A minibinder for protein GOS9-like from Rutidosis leptorrhynchoides

A valine near the N terminus of the target, protein GOS9-like from Rutidosis leptorrhynchoides, sits where a strand and a helix of this 67-residue minibinder meet the target surface. Every structure here is a computed model, and every effect on binding is an estimate that no experiment has tested.

Target: MASAGNIVKVGPWGDINGGVNPWSFVPASGSKITGIIVTSTDKCIYALTFIYKTADRISHVSQKFGAQSGGGTDKKVTFAEGEYITGISGTVGVYNGYKVITSLTFHGSKKDYGPYGSKSGGTAFSLPVRLGDFVGFYGNYGAYLDNLGVYLSPPSFLNTSFLSKARS

Starting binder: MTLEERAALLIAQIERLLAKAEIKLKPYNGSSGGELYRSVTFPSPSLLTEFIEKSAELFEVLRKIAQ

A model of the two together, with the target as the first chain:
């Protein structure tokens, strides 16, 4: 078995029964998300696309996760060199009869990015990332992004070997 | 309680929380198919919150030990 790290699945926020298109994105071990393309209108979030660098320092662009056509324009989050994600926040609301993610803000160690989507309304959610790395996302979509969750990688001192040794 | 003793207590608490989680082996996106990660899902929001809070406290304790 390849080396397996613990990655904690957190969430989701939004309509957990929404959308028929589940997706998840956890890029290869050692990767870092360096950017996010947020496809949105001033009403809601349609899709996310991730820009990431693998351990060999090659940059990649993920597939688009969310509505593949229709509305929305792309807004690019580009994290600075050395910057890491410290949290995510957003809102959930009703748009065109669907419970959807209406806004997102990505909190970076150097600045906030957003909000993207609706500038007001909805029910707020927030996850500060105080420990480890923000390594991935998941969700469900239909005509819009119906729900969104995240994957957190705890620091290496929380792996099974470290936890066993620290107890002795 | 010393910082080292507090760290040991927090580690034990975190291990007990992880034992309550559902763990699935999943492939990374873009992998050539060999490498897996352990997807950890807590059965309730309260257990997830405990895990996050205990982990953050442990991080701060370990940072103080390293000073």
């Amino acid at each position: 078995m390849a080396s397996a790290g613990n990655i904690v699945k957190v969430g989701p926020w939004g309509d957990i029964n929404g959308g028929v298109n589940p997706w998840s994105f956890v890029p290869a071990s050692g990767s870092k998300i360096t950017g996010i393309i947020v496809t949105s209108t001033d009403k809601c979030i349609y899709a996310l696309t991730f820009i990431y660098k693998t351990a060999d320092r090659i940059s990649h662009v993920s597939q688009k996760f969310g509505a593949q056509s229709g509305g929305g324009t792309d807004k690019k989050v580009t994290f600075a060199e050395g910057e890491y994600i410290t949290g995510i926040s957003g809102t959930v609301g009703v748009y065109n009869g669907y419970k959807v993610i209406t806004s997102l803000t990505f909190h970076g160690s150097k600045k906030d990015y957003g909000p993207y989507g609706s500038k007001s309304g909805g029910t707020a959610f927030s996850l500060p990332v105080r420990l480890g790395d923000f390594v991935g996302f998941y969700g469900n979509y239909g005509a819009y992004l119906d729900n969104l969750g995240v994957y957190l990688s705890p620091p290496s001192f929380l792996n099974t070997s470290f936890l066993s040794k620290a107890r002795s | 309680m010393t910082l080292e003793e507090r760290a040991a207590l927090l580690i034990a608490q975190i291990e007990r929380l992880l034992a309550k989680a559902e763990i699935k082996l999943k492939p990374y996106n873009g992998s050539s198919g060999g490498e897996l990660y352990r997807s950890v899902t807590f059965p309730s929001p309260s257990l997830l919150t405990e895990f996050i809070e205990k982990s953050a406290e442990l991080f701060e304790v370990l940072r103080k030990i390293a000073q």

That valine is target V8. The binder's second strand pairs with the stretch carrying it, through backbone hydrogen bonds from binder R38 and V40. A binder loop lies against target S24 to S29, and the second helix reaches from target V10 to F157. Each candidate is compared with the reference, the best design so far, beginning with the starting binder.

Candidate 1. The binder bearing Y28→V and F42→Y is predicted to underperform the reference by a wide margin. In the reference, these loop residues cover separate patches: Y28 lies along target V26, P27, A28 and S29, and F42 rests on target V8. The variant cannot be placed reliably. Valine may be too small for the first patch, or a hydroxyl unwelcome at the second. Neither replacement is kept.

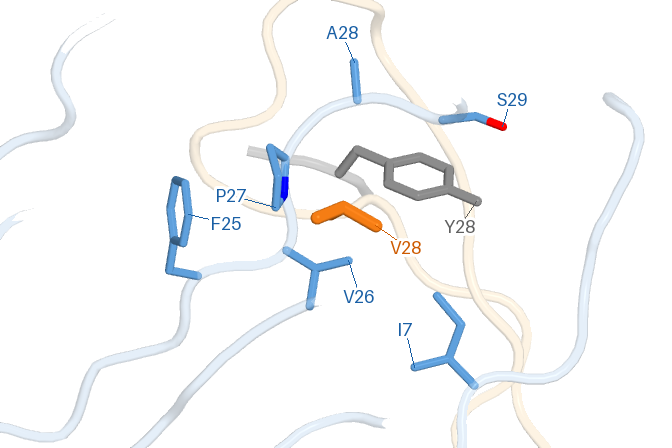
Y28→V, overlaid on the earlier design's pose near target V26 to S29, with the old side chain gray, the new one orange and target residues blue. Dashes in these pictures mark polar contacts in a single prediction; the text goes by what most predictions agree on, which may be fewer bonds.

Candidate 2. E15→R and E35→D are evaluated for their effect on binding, and the computed call is neutral. E15, in the first helix, forms a salt bridge with target R167; arginine instead leans on target L163 and hydrogen-bonds to its backbone. In the loop, the shorter D35 gives up E35's contact with target A2 and hydrogen bond to target S29. Either the old contacts matter little or the changes cancel. The reference stands.

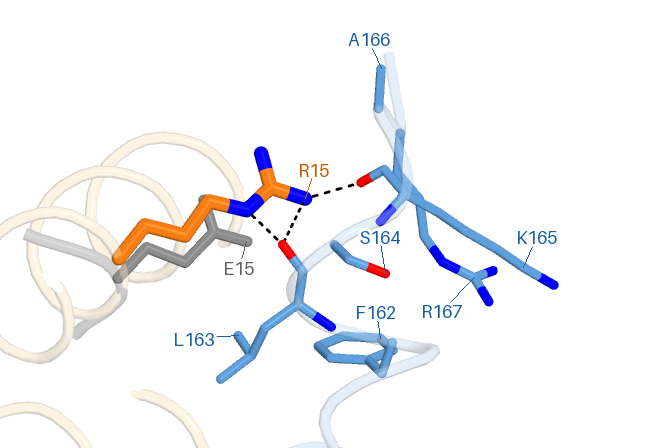
E15→R beside target L163 and R167.

Candidate 3. Once L36→Q and Y37→E are in place, the binder is predicted to bind far more loosely. On the second strand, L36 only grazes target S3 and A4, while Y37 covers target I7 and V26. No dependable binding mode emerges for the variant, which is dropped. Putting a carboxylate where a ring meets nonpolar side chains is the likelier cause, though the pair is not separated.

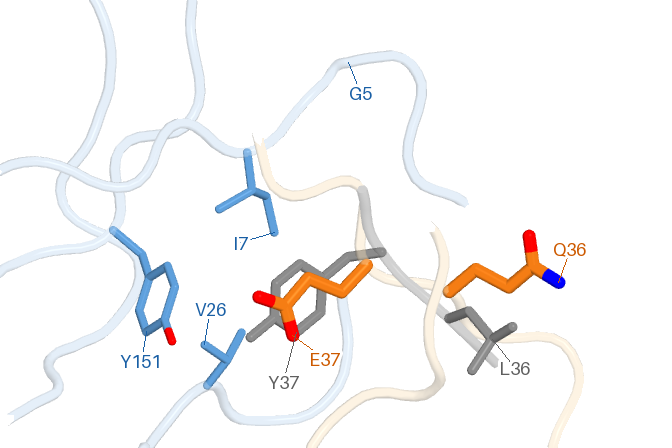
L36→Q and Y37→E near target G5, I7, V26 and Y151.

Candidate 4. Y28→N with E35→S is flagged as probably far looser than the reference in the models. The loop loses the ring lying along target V26 to S29 and the glutamate reaching target A2 and S29, and the binder's position becomes uncertain. Candidate 2 tolerates losing the E35 contacts, so suspicion falls on the small, polar N28. Both replacements are discarded.

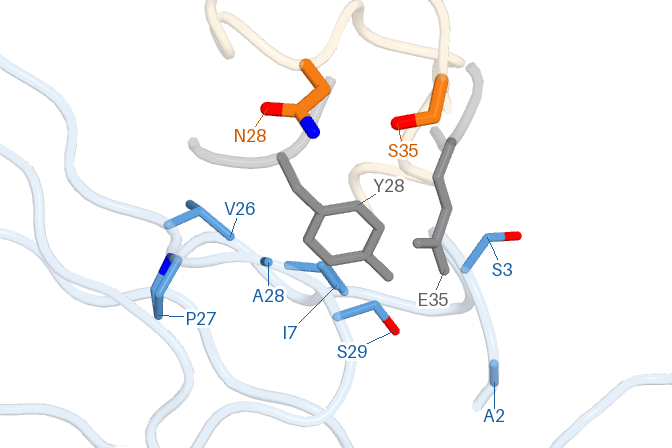
Y28→N and E35→S near target A2 and V26 to S29.

Candidate 5. Think of Y28→L as a large downgrade to predicted binding. This replacement alone leaves the binder without a reliable placement, so Y28 stays. Hydrophobicity is apparently not enough along target V26 to S29. A flat ring can stack against proline and neighboring backbone in a way that branched leucine probably cannot.

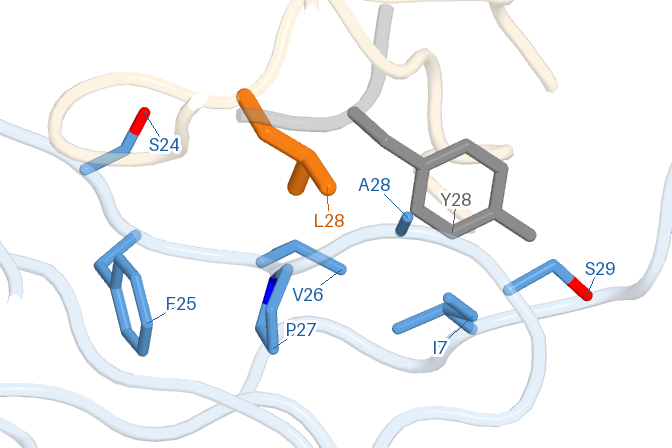
Y28→L, overlaid on the earlier design's pose beside target V26, P27, A28 and S29.

Candidate 6. The annotation for I52→F is strongly affinity-enhancing, as modeled. I52, in the second helix, has no lasting contact with the target, whereas phenylalanine reaches target V8, L131, G132, L152, S153 and P154. The ring seems to fill a largely nonpolar hollow beyond isoleucine's reach. The binder also shifts, bringing its L18 onto target N6, its L48 onto target V8 and its F51 onto target P154, while its R38 stops packing against target G5. This candidate becomes the reference.

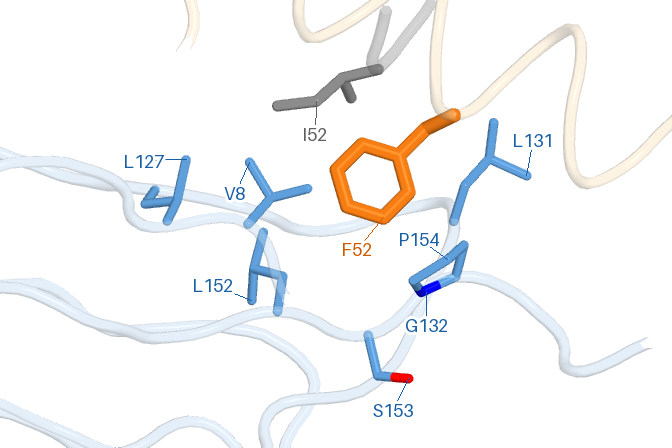
I52→F among target V8, L131, G132, L152, S153 and P154.

Candidate 7. The binder bearing R63→K is predicted to perform like the reference. R63, late in the second helix, holds no steady contact here, and lysine merely brushes target F157. One long, positive side chain appears to serve as well as another. R63 is retained.

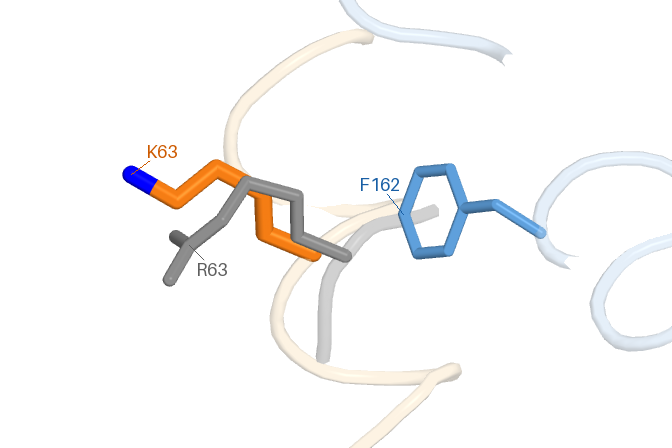
R63→K near target F162.

Candidate 8. R63→V is evaluated for its effect on binding, and the computed call is unfavorable. Neither residue consistently touches the target, so contacts do not explain the loss. A β-branched side chain may destabilize this end of the helix. The reference is unchanged.

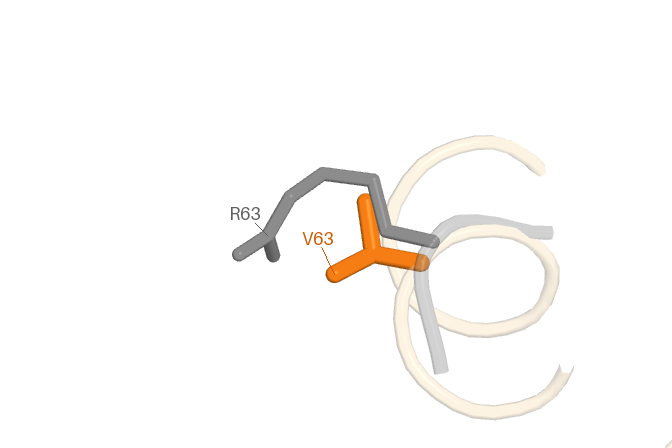
R63→V, with the old binder overlaid on the new pose and no target residue near enough to draw.

Candidate 9. Once L48→V and F51→Y are in place, the binder is predicted to bind more tightly. Both lie in the second helix. Y51 preserves the ring's packing against target V8 and P154 and adds a hydrogen bond to target N6, which binder L18 no longer packs against. The smaller V48 keeps target V8 but lets go of target V10 in this model. The new hydrogen bond is a plausible source of the gain, but neither replacement is tested alone. Both enter the reference.

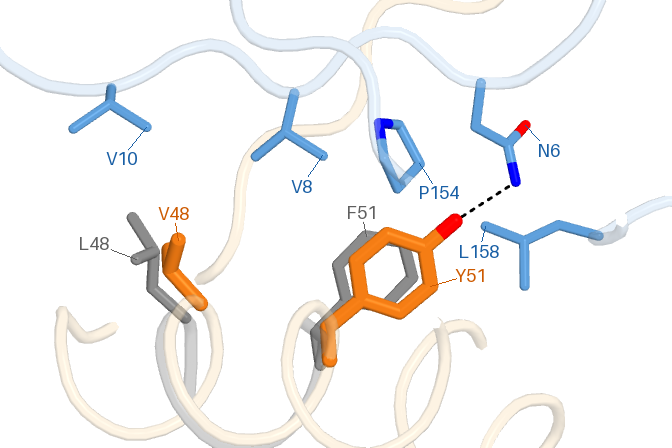
L48→V and F51→Y near target N6, V8, V10 and P154.

Candidate 10. I11→N with S55→V is flagged as probably indistinguishable from the reference in predicted binding. In the first helix, I11 has no regular partner and N11 only skims target A2. In the second, V55 turns serine's glancing contact with target P154 and P155 into packing and also meets target S3. Binder I14 gains target A2, and binder F52 and A56 gain target P155. The added contacts bring no net benefit, and the pair is left out.

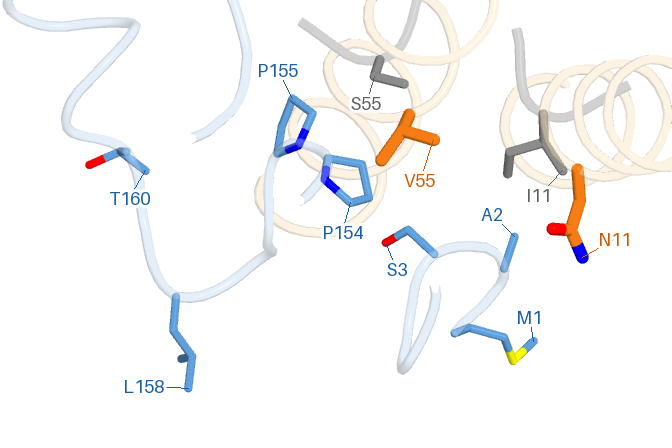
I11→N and S55→V near target A2, S3, P154 and P155.

Candidate 11. Think of L18→Q as a downgrade to expected binding. L18, in the first helix, lightly touches target N6. Glutamine hydrogen-bonds to that residue, and binder I11 picks up target L163, so the contacts alone do not account for the result. Perhaps leucine supports the binder's own core, or the amide loses more by leaving water than the bond repays. L18 stays.

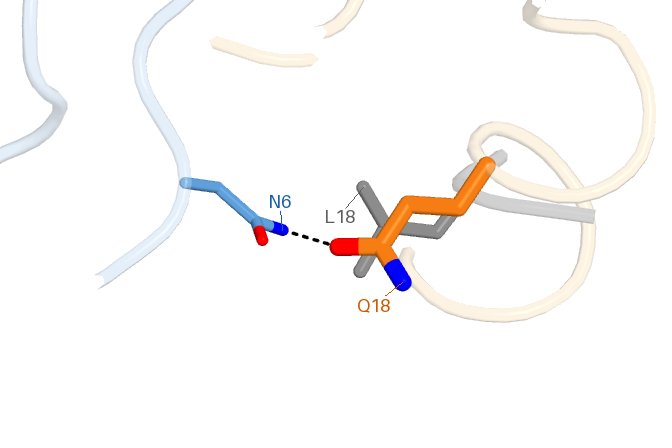
L18→Q beside target N6.

Candidate 12. The annotation for S39→E with F59→V is affinity-enhancing, as modeled. On the second strand, S39 hardly reaches target I7, K9 and Y151. Glutamate lies against K9 and Y151 and hydrogen-bonds to the latter, and its charge should suit the lysine. In the second helix, F59 rests on target P155 alone, while valine also meets S156 and F157. Binder F52, S55 and A56 settle onto target P155 too, suggesting that a smaller residue lets the helix sit closer. Either replacement could carry the gain, and both join the reference.

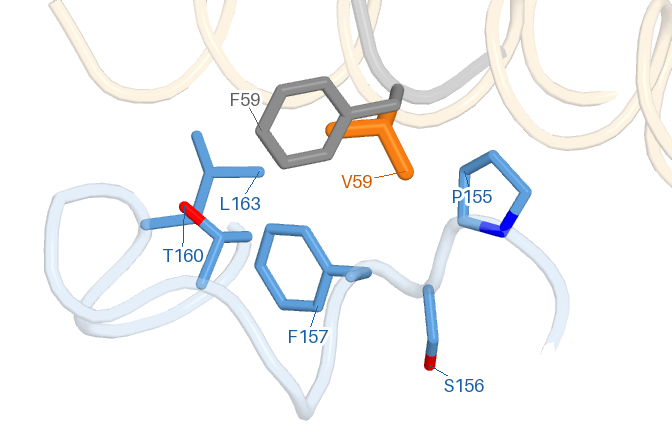
F59→V beside target P155, S156 and F157.

Candidate 13. The binder bearing L62→Q and R63→M is expected to perform like the reference. Near the end of the second helix, Q62 lies on target F157 as leucine does. R63, which in the current reference rests on target F162 and L163, gives way to a methionine touching target F157 and L163. Both new side chains have methylene groups that could supply similar packing. Neither is carried forward.

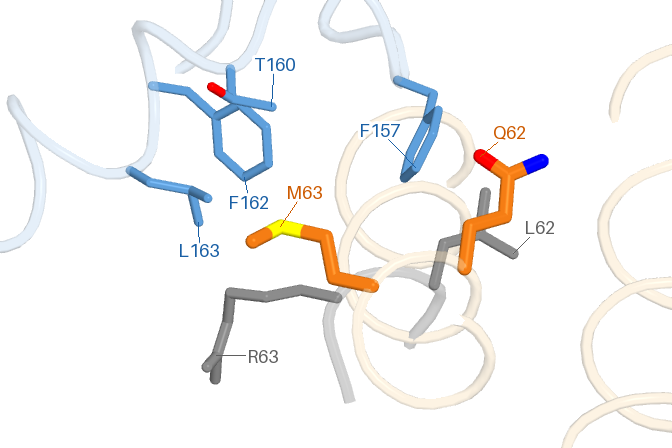
L62→Q and R63→M near target F157, F162 and L163.

Candidate 14. L62→E and R63→Y are evaluated for their effect on binding, and the computed call is neutral. Even glutamate maintains the contact with target F157, while Y63 gives up arginine's packing against target F162 and L163 and only brushes F157. Such tolerance suggests a partly solvent-exposed rim. The reference stands.

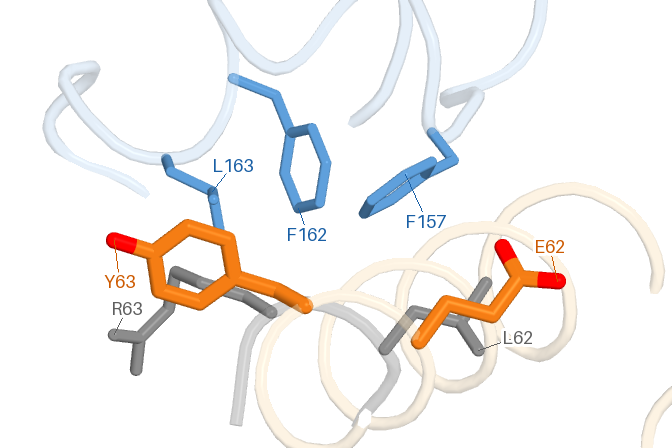
L62→E and R63→Y near target F157, F162 and L163.

Candidate 15. Once R38→H is in place, the binder is predicted to bind as before. Histidine preserves this strand position's packing against target A4 and N6, its hydrogen bond to N6 and its backbone pairing with target G5 and I7. It adds a hydrogen bond to the backbone of A4, without evident benefit. The main chain probably does much of the work here, and R38 stays.

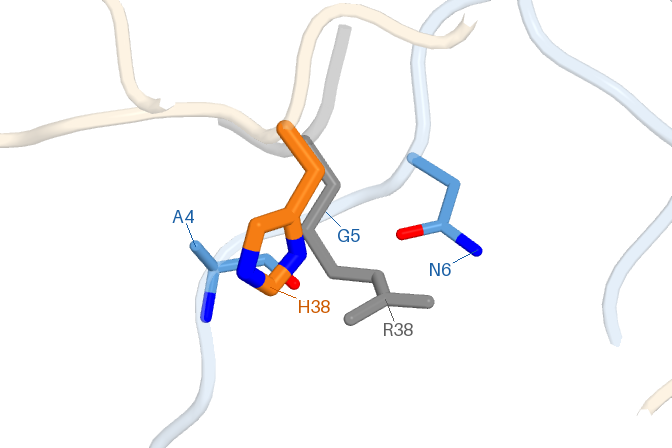
R38→H beside target A4, G5 and N6.

Candidate 16. Y28→F is flagged as probably indistinguishable from the reference in modeled binding. Phenylalanine covers target V26, P27, A28 and S29 just as tyrosine does. Set beside the losses in candidates carrying valine, asparagine or leucine here, this suggests that the loop needs the aromatic ring and can spare the hydroxyl. Y28 is retained.

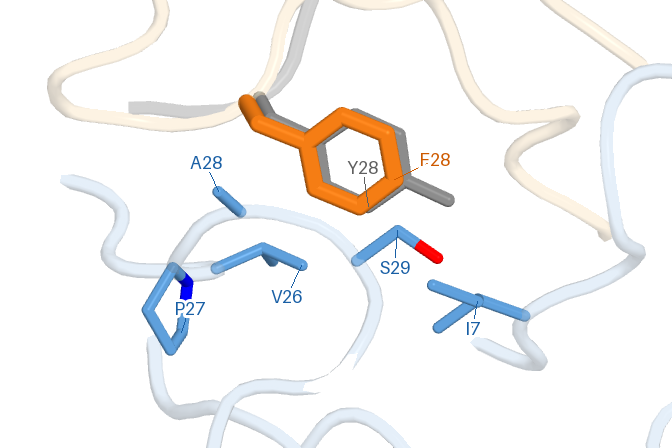
Y28→F along target V26, P27, A28 and S29.

Candidate 17. Think of E35→W with A66→I as neutral for predicted binding. Loop residue E35 now only grazes target S29, and tryptophan finds no stable partner. At the tip of the second helix, I66 trades alanine's faint contact with target R167 for packing against target F157, while binder R38 loses target A4. Extra nonpolar bulk at these edges seems to buy little, and neither replacement is kept.

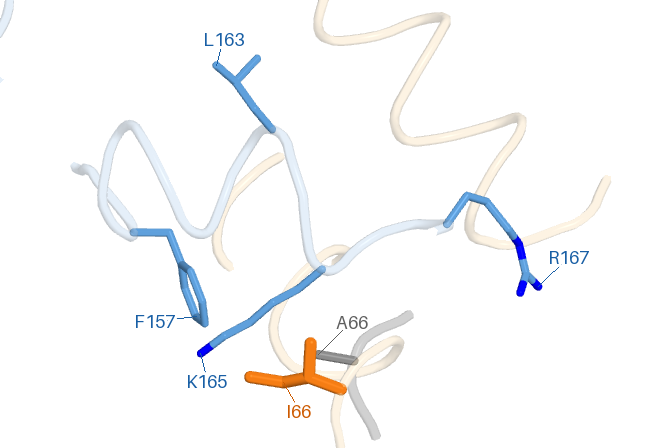
A66→I near target F157, L163 and R167.

The best design overall is candidate 12, which carries S39→E, L48→V, F51→Y, I52→F and F59→V. It is predicted to bind far better than the starting binder, and its interface is modeled with confidence.

Final binder: MTLEERAALLIAQIERLLAKAEIKLKPYNGSSGGELYREVTFPSPSLVTEYFEKSAELVEVLRKIAQ

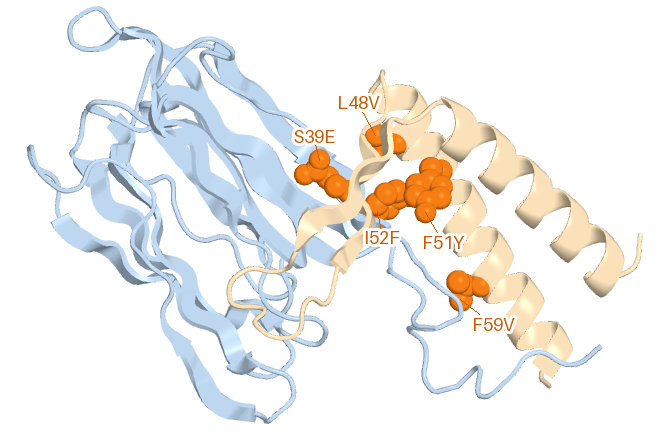
The final complex, with the target pale blue, the binder pale orange and side chains that differ from the start as orange spheres.

The predictions favor a binder that pairs its backbone with target G5, I7 and K9 through positions 38 and 40 and surrounds that pairing with aromatic rings. The clearest preferences are phenylalanine at binder position 52, among target V8, L131 and P154, and tyrosine or phenylalanine at binder position 28, along target V26 to S29. Beside that ring, binder N29 hydrogen-bonds to the target backbone, though it is never varied.

On the less direct evidence of paired replacements, the models favor binder Y37 over target I7 and V26, binder F42 and V48 against target V8, and a compact V59 along target P155 to F157. They also favor side chains that both pack and hydrogen-bond, as binder Y51 does around target N6 and binder E39 does at target Y151.

They disfavor a nonaromatic residue at binder position 28, glutamine at 18, valine at 63 and probably an acid at 37. Binder positions 35, 62 and 66 appear tolerant, and an added contact alone is no assurance of tighter predicted binding.